The target is a DUF3617 family protein from Croceibacterium.

Target sequence: MQRLIAVLALTALAGCEGKKPDDEAILAQAEKLATPLPGLYRSTTTFEGYDLPNADGEDARIVRDRLAGLDPQVREFCLTPAEGGFRDMLKSMQDGDCTIERFTTRRRALDAQMHCAMKAGGTSTVKMTGTADPVSSQIRLDIDQLSDGIPGGQARLTIAIANERTGDCPQDAATP

Starting minibinder: EEFEEFFFSVFSFILIVIEILLERRDKGRDKDNDKDNEKRREILKDNKKIAKAIAFLLFFFGGHVKPR

Folding the sequences together gives this model.
């Protein structure tokens, strides 16, 4: 009698990146990023752009002019060691109608995309890119909102965030 | 904690200011002020949720993910 045909044929790879990473994949990627050292940080937030591509030109100009007058916002905060559940944060985000569509890291860089459903109707897509090391980070947010509540139905926002550790937190005589 | 509150404050302010400016820019507001206010309120709620989700993303990026 003839042989048994044991055929290994597989190459089963549909959707190499998948539509949505699961929680474990996101955690594994996040752990590749350096954990920020606790300490005093200076955070600079710069409003880099705002666009209403489908709005009346006057409306778009007025909003742009108002926002172009914003200086970079500089704040300091004390970062302390955080405790809490990564899974609880992910679940809270998903319960809030936002899902992570892409979350990839390489070296000290992050490329993430999140999609949110808006209660007012429409969607918001958030792309986050940047770099981080234990004492600094540079983050760019590109936000694209589609909603009937927006003049022209669409808004695009670009924000840059730069964080830099400047020292130890102030003496903690102000304990809770 | 302080970073989370700081980021929420800054980001929510930017989004809310932009949304408020868009609503205030609507010259000749019609007589349906309640509809306009309801729509604006819904957009503010959406933007607050988005700001919270962005803050969670920033925790991943900055390595602020808490153990456990």
């Amino acid at each position: 009698m003839q042989r048994l045909i044991a055929v290994l044929a597989l190459t089963a790879l549909a959707g190499c990146e998948g539509k949505k990473p699961d929680d474990e994949a996101i955690l594994a990627q996040a752990e590749k990023l350096a954990t920020p050292l606790p300490g005093l940080y200076r955070s600079t937030t710069t409003f880099e752009g705002y666009d209403l591509p489908n709005a009346d030109g006057e409306d778009a100009r007025i909003v742009r002019d108002r926002l172009a007058g914003l200086d970079p916002q500089v704040r300091e905060f004390c970062l302390t060691p955080a405790e809490g559940g990564f899974r609880d944060m992910l679940k809270s985000m998903q319960d809030g109608d936002c899902t992570i569509e892409r979350f990839t890291t390489r070296r000290r860089a992050l490329d993430a995309q999140m999609h949110c459903a808006m209660k007012a109707g429409g969607t918001s897509t958030v792309k986050m890119t940047g770099t981080a090391d234990p004492v600094s980070s540079q983050i760019r947010l590109d936000i694209d909102q589609l909603s009937d509540g927006i003049p022209g139905g669409q808004a695009r926002l670009t924000i840059a965030i730069a964080n830099e550790r400047t020292g130890d937190c102030p003496q903690d005589a102000a304990t809770p | 904690e302080e970073f989370e509150e700081f980021f929420f404050s800054v980001f929510s302010f930017i989004l809310i200011v932009i949304e408020i400016l868009l609503e205030r820019r609507d010259k000749g507001r019609d007589k349906d002020n309640d509809k306009d206010n309801e729509k604006r309120r819904e957009i503010l709620k959406d933007n607050k949720k988005i700001a919270k989700a962005i803050a969670f993303l920033l925790f991943f990026f900055g390595g602020h993910v808490k153990p456990r």

Nothing here was measured in the laboratory; all structures and binding effects are computational predictions.

The first candidate had asparagine in place of Ser9 and isoleucine in place of Phe13 on the binder's first helix, and the modelled interface improved. Ser9 had only grazed target Arg75, whereas Asn9 lay against it and hydrogen-bonded to target Thr45. Phe13 had found no lasting partner, but Ile13 nestled among the target's Thr45, Phe47, Leu70, Gln73 and Ile159. Binder Val17 and Ile20 also gained contacts, suggesting that the helix sat more snugly. With both replacements, this design became the reference for subsequent changes.

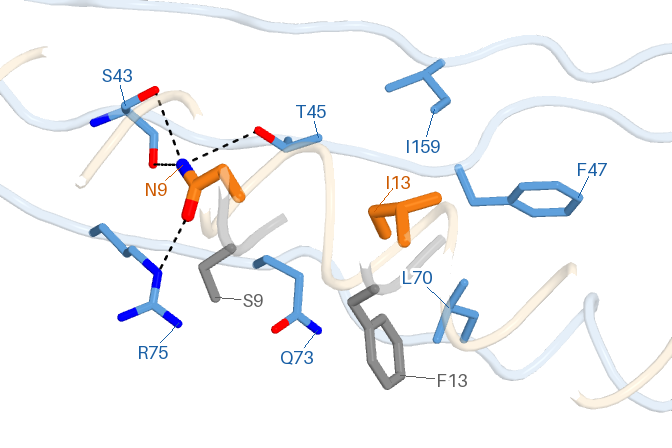
Ile13 and Asn9 near target Thr45, Phe47 and Arg75, with the old binder laid onto the new pose (old side chains gray, new ones orange, target residues blue). Here and below, any dashes link polar atoms that lie close in one sampled model; the text follows the consensus of the predictions, so the two can differ.

With valine in place of Glu1 and glutamine in place of Arg25, the next candidate was expected to be a weaker binder and was set aside. Position 1 stayed clear of the target, and Gln25 touched target Gly149 as the arginine had. The contacts did not explain the decline.

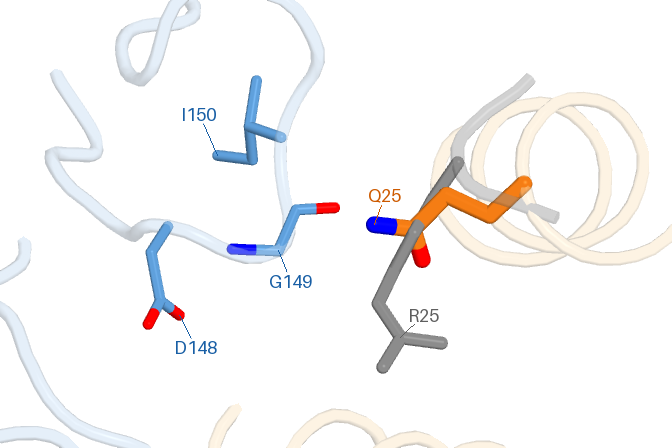
Glutamine in place of Arg25, beside target Asp148, Gly149 and Ile150.

Isoleucine in place of Leu21 and alanine in place of Gly62 left the modelled interface about the same, so the reference stood. Position 21 traded the target's Tyr50 and Leu52 for Pro151, one nonpolar contact surface for another. Position 62 still only brushed target Pro36.

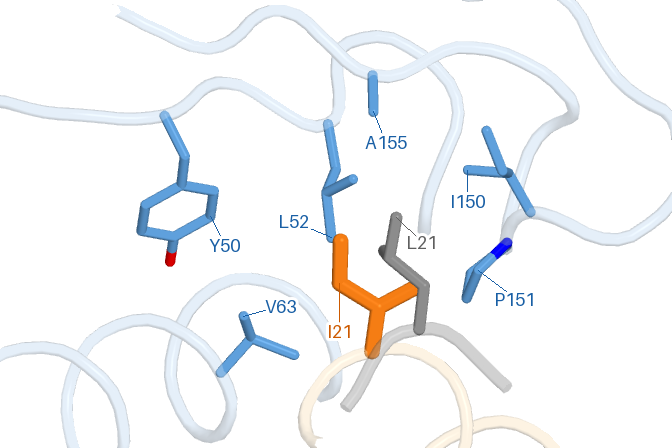
Isoleucine in place of Leu21, near target Tyr50, Leu52 and Pro151.

Another candidate combined glutamate in place of Ile18, serine in place of Asp46 and lysine in place of Leu57. The modelled interface deteriorated sharply, with no reliable binding arrangement, and the candidate was dropped. Ile18 had scarcely reached the target, but Asp46 had hydrogen-bonded to the backbone of target Lys119 and Ala120. Leu57, on the second helix, had sat among the target's Ile100, Phe103, Met114 and Met128. Burying a charge there is a plausible cause, although it was not tested alone.

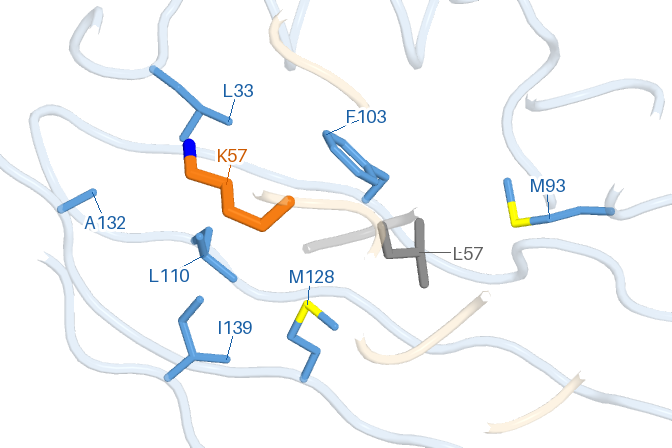
Lysine in place of Leu57, laid onto the earlier design's pose near target Met93, Phe103 and Met128.

Alanine in place of Val10, methionine in place of Ile50 and leucine in place of Phe56 made little difference to predicted binding and were not kept. Position 10 remained marginal. Met50 retained target Cys116 while exchanging Met118 for Val126 and Ile143, and Leu56 held target Met89 and Met93 but lost Ser92. These nonpolar substitutes seemed to preserve the essential packing.

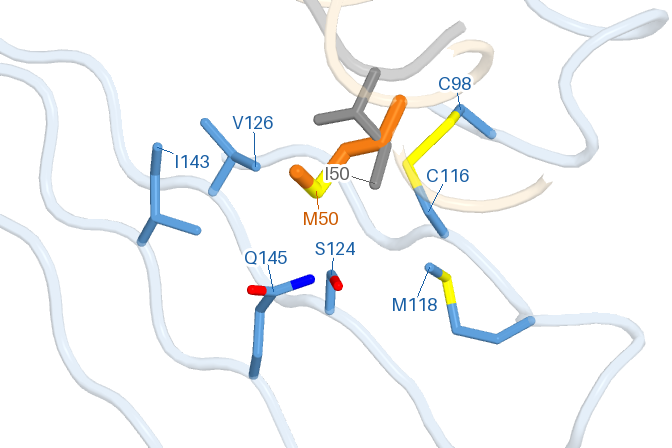
Methionine in place of Ile50, among target Cys116, Met118, Val126 and Ile143.

When tyrosine in place of Asp46 was paired with asparagine in place of Val65, the modelled interface deteriorated and the reference was retained. Tyr46 hydrogen-bonded to target Cys116 and Ser124, but gave up the aspartate's bonds to the backbone of target Lys119 and Ala120. Binder Lys39 and Glu42 also lost hold of that alanine. In the binder's tail, Asn65 kept target Phe86 but lost Gly85 and Met89. The new bonds apparently did not repay these losses.

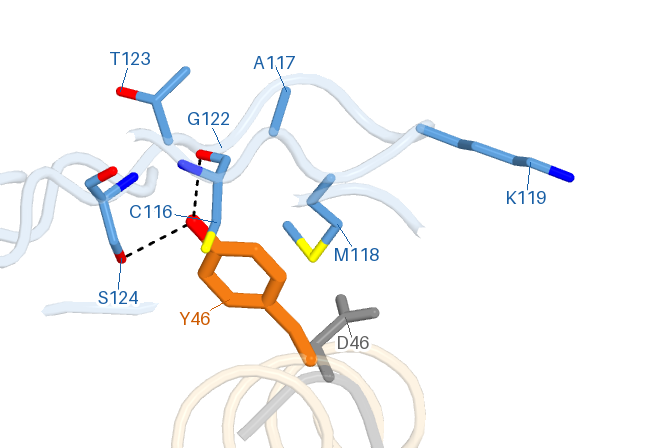
Tyrosine in place of Asp46, near target Cys116, Lys119 and Ser124.

Next came tyrosine in place of Arg24, isoleucine in place of Phe56 and threonine in place of Gly62. This candidate was expected to be a stronger binder and became the reference. Arg24 had formed a salt bridge with target Asp59; Tyr24 hydrogen-bonded to it instead and laid its ring against target Val63 and Pro151. Ile56 kept target Met89 and Met93, and Thr62 made only glancing contacts. Binder His64 and Lys66 gained backbone hydrogen bonds to target Ala82. Tyrosine's mix of polar and nonpolar character may have helped, but no single replacement could be credited.

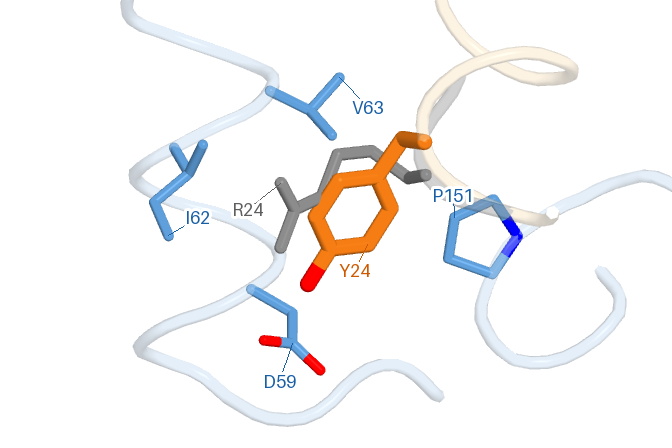
Tyrosine in place of Arg24, with target Asp59, Ile62, Val63 and Pro151.

Arginine in place of Lys27, together with lysine in place of Leu58, gave a weaker predicted binder that was not adopted. Arg27 gained a salt bridge to target Asp59 where the lysine had made no stable contact. Lys58 still reached target Ile139 and Ile161 but lost Met128, and the tail's backbone bonds to target Ala82 disappeared. A charge on this hydrophobic surface probably cost more than the salt bridge returned.

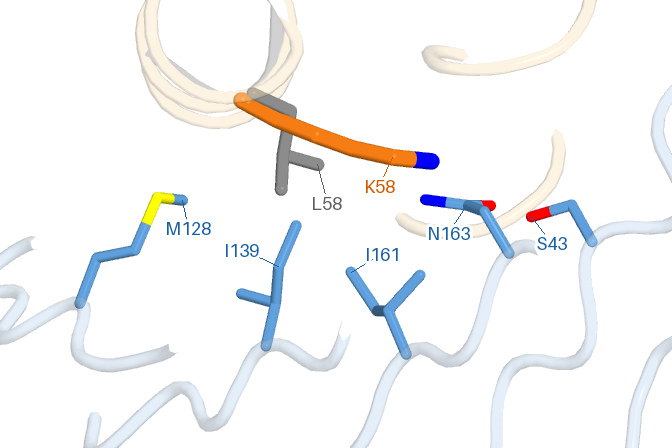
Lysine in place of Leu58, near target Met128, Ile139 and Ile161.

The modelled interface deteriorated with tyrosine in place of Asn47 and leucine in place of Phe61, and both were discarded. Tyr47 rested against target Met118 and Gln145 without the asparagine's hydrogen bond to Gln145. Phe61 had filled a pocket lined by the target's Leu33, Leu110, Gly130, Thr131, Ala132 and Ile139. The smaller leucine kept only Leu110 of these, turning toward Phe103, Ala112 and Met128. Either the lost bond or the poorer filling could have been responsible.

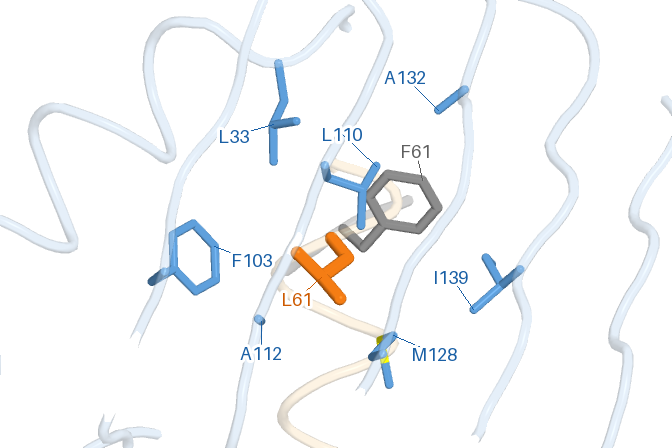
Leucine in place of Phe61, among target Leu33, Phe103, Leu110 and Ile139.

A candidate bearing tyrosine in place of Val10 and asparagine in place of Phe61 was expected to bind more weakly, leaving the reference unchanged. Tyr10 kept the valine's contact with target Ile161 and added hydrogen bonds to target Ser43 and Asn163. Asn61, however, left the pocket and merely skimmed target Ala34, Thr35 and Pro36, while the whole binder shifted. As with leucine, the result suggested that this pocket preferred a large nonpolar ring.

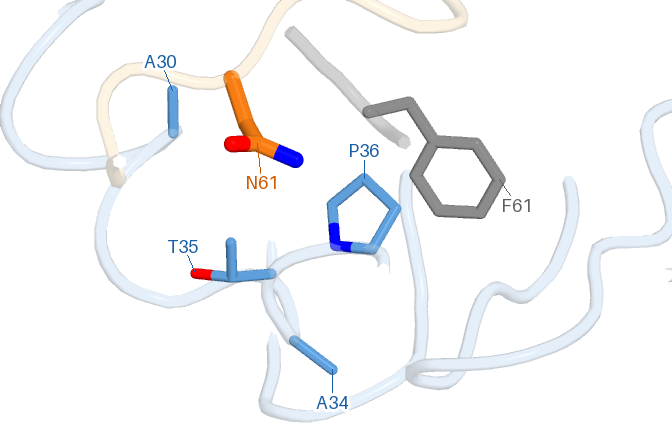
Asparagine in place of Phe61, near target Ala34, Thr35 and Pro36, with the old binder laid onto the new pose.

Threonine in place of Val10, methionine in place of Lys39 and tryptophan in place of Ile50 together weakened predicted binding and were rejected. Thr10 lost target Ile161, and uncharged Met39 could not keep the salt bridge to target Asp148. Trp50 reached the same target residues as the isoleucine: Cys116, Met118 and Ser124. Its bulk may have disturbed its neighbours, since binder Asn47 lost its bond to target Gln145 and binder Ile54 lost target Ile143.

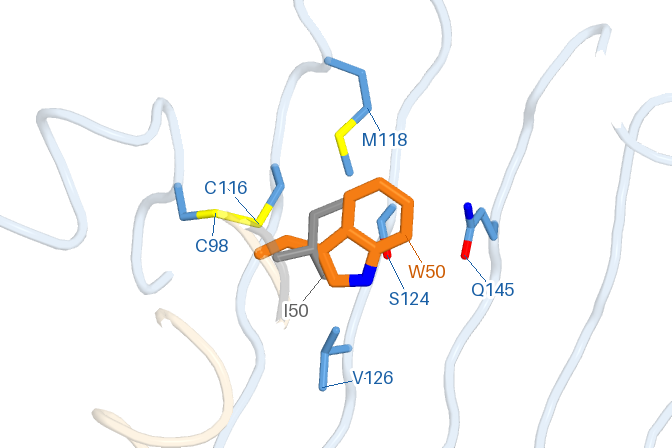
Tryptophan in place of Ile50, beside target Cys116, Met118 and Ser124.

With methionine in place of Ile20 and arginine in place of Phe60, the modelled interface deteriorated, so neither was carried forward. Met20 kept target Leu67 but lost Arg66. Phe60 had lain against the target's Phe86, Met89, Leu90 and Phe103. Arg60 retained only Phe86 of these and hydrogen-bonded to the backbone of target Ala30, Leu33 and Ala34. Those bonds seemed a poor exchange for hydrophobic burial.

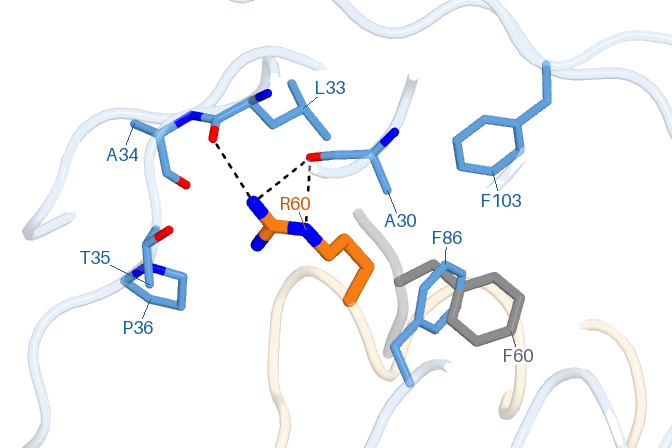
Arginine in place of Phe60, near target Ala30, Leu33, Phe86 and Phe103.

Leucine in place of Ile14, methionine in place of Val17 and methionine in place of Ile50 produced a weaker predicted binder, and the reference stayed. Leu14 only grazed target Ile143, against which the isoleucine had packed, and binder Ile54 lost that residue too. Met17 kept the valine's partners, target Phe47, Tyr50, Leu67 and Leu157, while Met50 again moved toward target Val126 and Ile143. Since all the replacements were nonpolar, shape was the likelier problem.

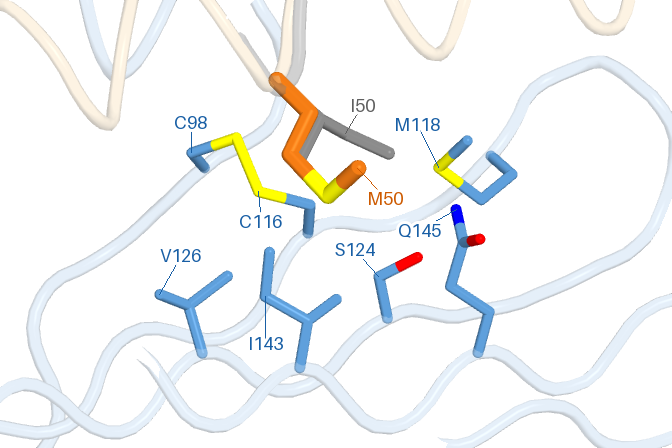
Methionine in place of Ile50, with target Cys116, Val126, Ile143 and Gln145.

Expected binding was essentially unchanged by tryptophan in place of Ile18, methionine in place of Ile50 and glutamine in place of Lys66, and they were not retained. Trp18 turned a faint contact with target Gln145 into packing and a hydrogen bond, and also reached target Ile150. Met50 shifted as before. Gln66 kept its backbone bond to target Ala82 but lost the salt bridge to target Glu83. Gains and losses may have cancelled.

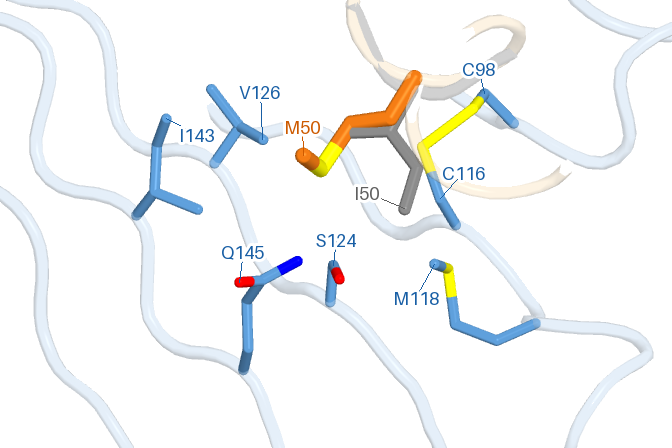
Methionine in place of Ile50, near target Met118, Val126 and Ile143.

The following candidate had aspartate in place of Glu42 and asparagine in place of Asp46. Its modelled interface deteriorated, and it was set aside. Position 42 still touched target Ala120. Asn46, however, bonded to the backbone of target Gly121 rather than Lys119 and Ala120, and binder Lys39 lost its salt bridge. Like the tyrosine result, this suggested that the target loop favored a carboxylate, which readily accepts hydrogen bonds from backbone amides.

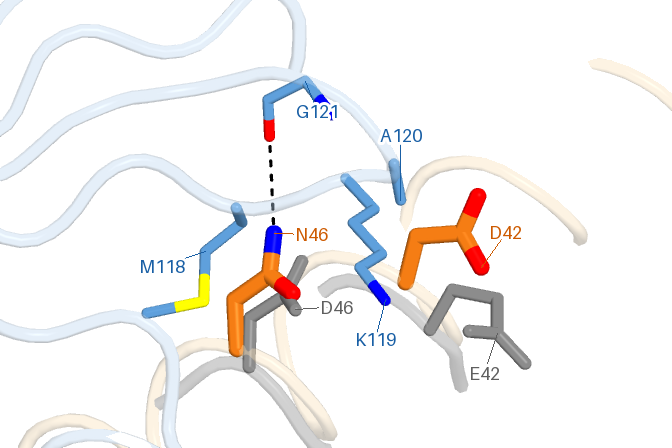
Asparagine in place of Asp46 and aspartate in place of Glu42, beside the target's Met118 to Gly121.

Isoleucine in place of Phe6, lysine in place of Leu57 and glutamate in place of Phe61 yielded a far weaker predicted binder, which was abandoned. No trustworthy complex emerged, so new contacts could not be assigned. Phe6 had rested on target Phe77, while Leu57 and Phe61 had occupied neighbouring hydrophobic sites. Both candidates with Lys57 had now lost their predicted fit, consistent with a heavy penalty for burying charge there.

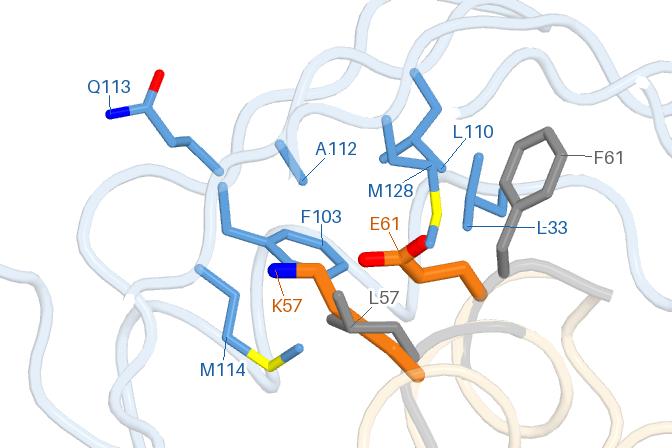
Lysine in place of Leu57 and glutamate in place of Phe61, near target Phe103, Leu110 and Met128.

The modelled interface deteriorated with threonine in place of Phe8, alanine in place of Leu22 and glutamate in place of Pro67, and the reference held. The shorter Thr8 and Ala22 no longer reached target Arg75 and Gly149, respectively. Pro67 had fitted against the target's Leu27, Ala30, Glu31 and Phe86, whereas Glu67 barely met the like-charged Glu31. Peripheral packing therefore appeared to matter, at least collectively.

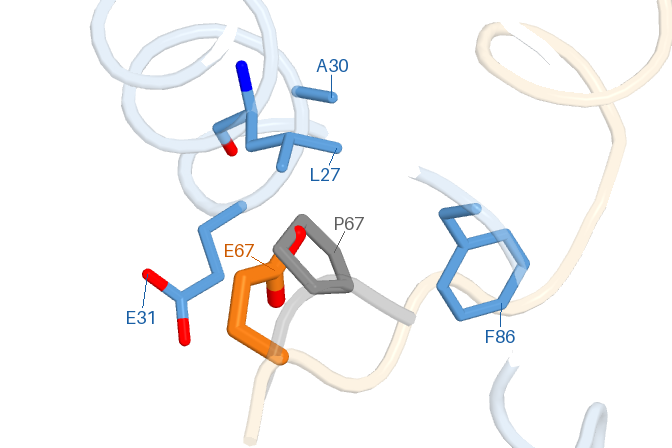
Glutamate in place of Pro67, near target Leu27, Ala30, Glu31 and Phe86.

With methionine in place of Phe6 and phenylalanine in place of Ile18, the modelled interface improved, and both were kept. Met6 preserved the contact with target Phe77. Where Ile18 had hardly touched target Gln145, Phe18 packed against it and against target Ile143 and Leu157. Binder Leu22 gained a backbone hydrogen bond to target Gly149, although the tail's bonds to target Ala82 were lost. The ring plausibly filled unused space, though its effect was not separated from that of Met6.

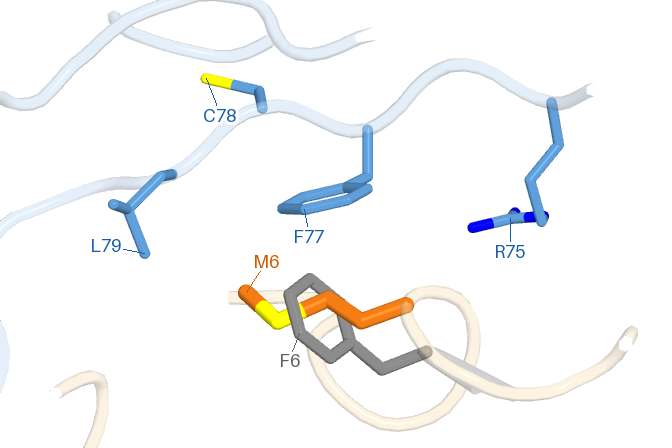
Methionine in place of Phe6, beside target Arg75, Phe77 and Leu79.

This design was the best overall and was expected to be a much stronger binder than the start. It carried Met6, Asn9, Ile13, Phe18, Tyr24, Ile56 and Thr62.

Final sequence: EEFEEMFFNVFSIILIVFEILLEYRDKGRDKDNDKDNEKRREILKDNKKIAKAIAILLFFFTGHVKPR

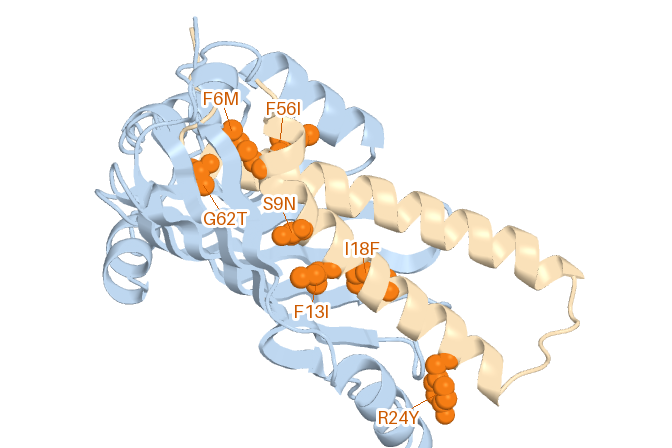
The final complex, with the target pale blue, the binder pale orange and side chains that differ from the start shown as orange spheres.

For this target, the predictions favored two helices with closely fitted hydrophobic faces, though every lesson came from replacements made in groups. On the binder's second helix, Leu57 and Leu58 covered the region around target Met128, Phe60 met target Phe86 and Phe103, and Phe61 sat by target Leu110 and Ile139. Medium-sized nonpolar side chains served at binder positions 50, 54 and 56. The first helix did best with branched aliphatic residues at 13, 14 and 17, along the target's Phe47, Ile143 and Leu157, and with aromatic rings at 18 and 24.

Among the binder's polar residues, the predictions favored Asp46 against the backbone of target Lys119 and Ala120, Asn47 at target Gln145, and Lys39 opposite target Asp148. They argued against charge at binder positions 57, 58, 60 and 61, against shrinking Phe61 or replacing Asp46, and against trimming peripheral contacts such as those of binder Pro67. New hydrogen bonds and salt bridges generally did not compensate for lost hydrophobic packing.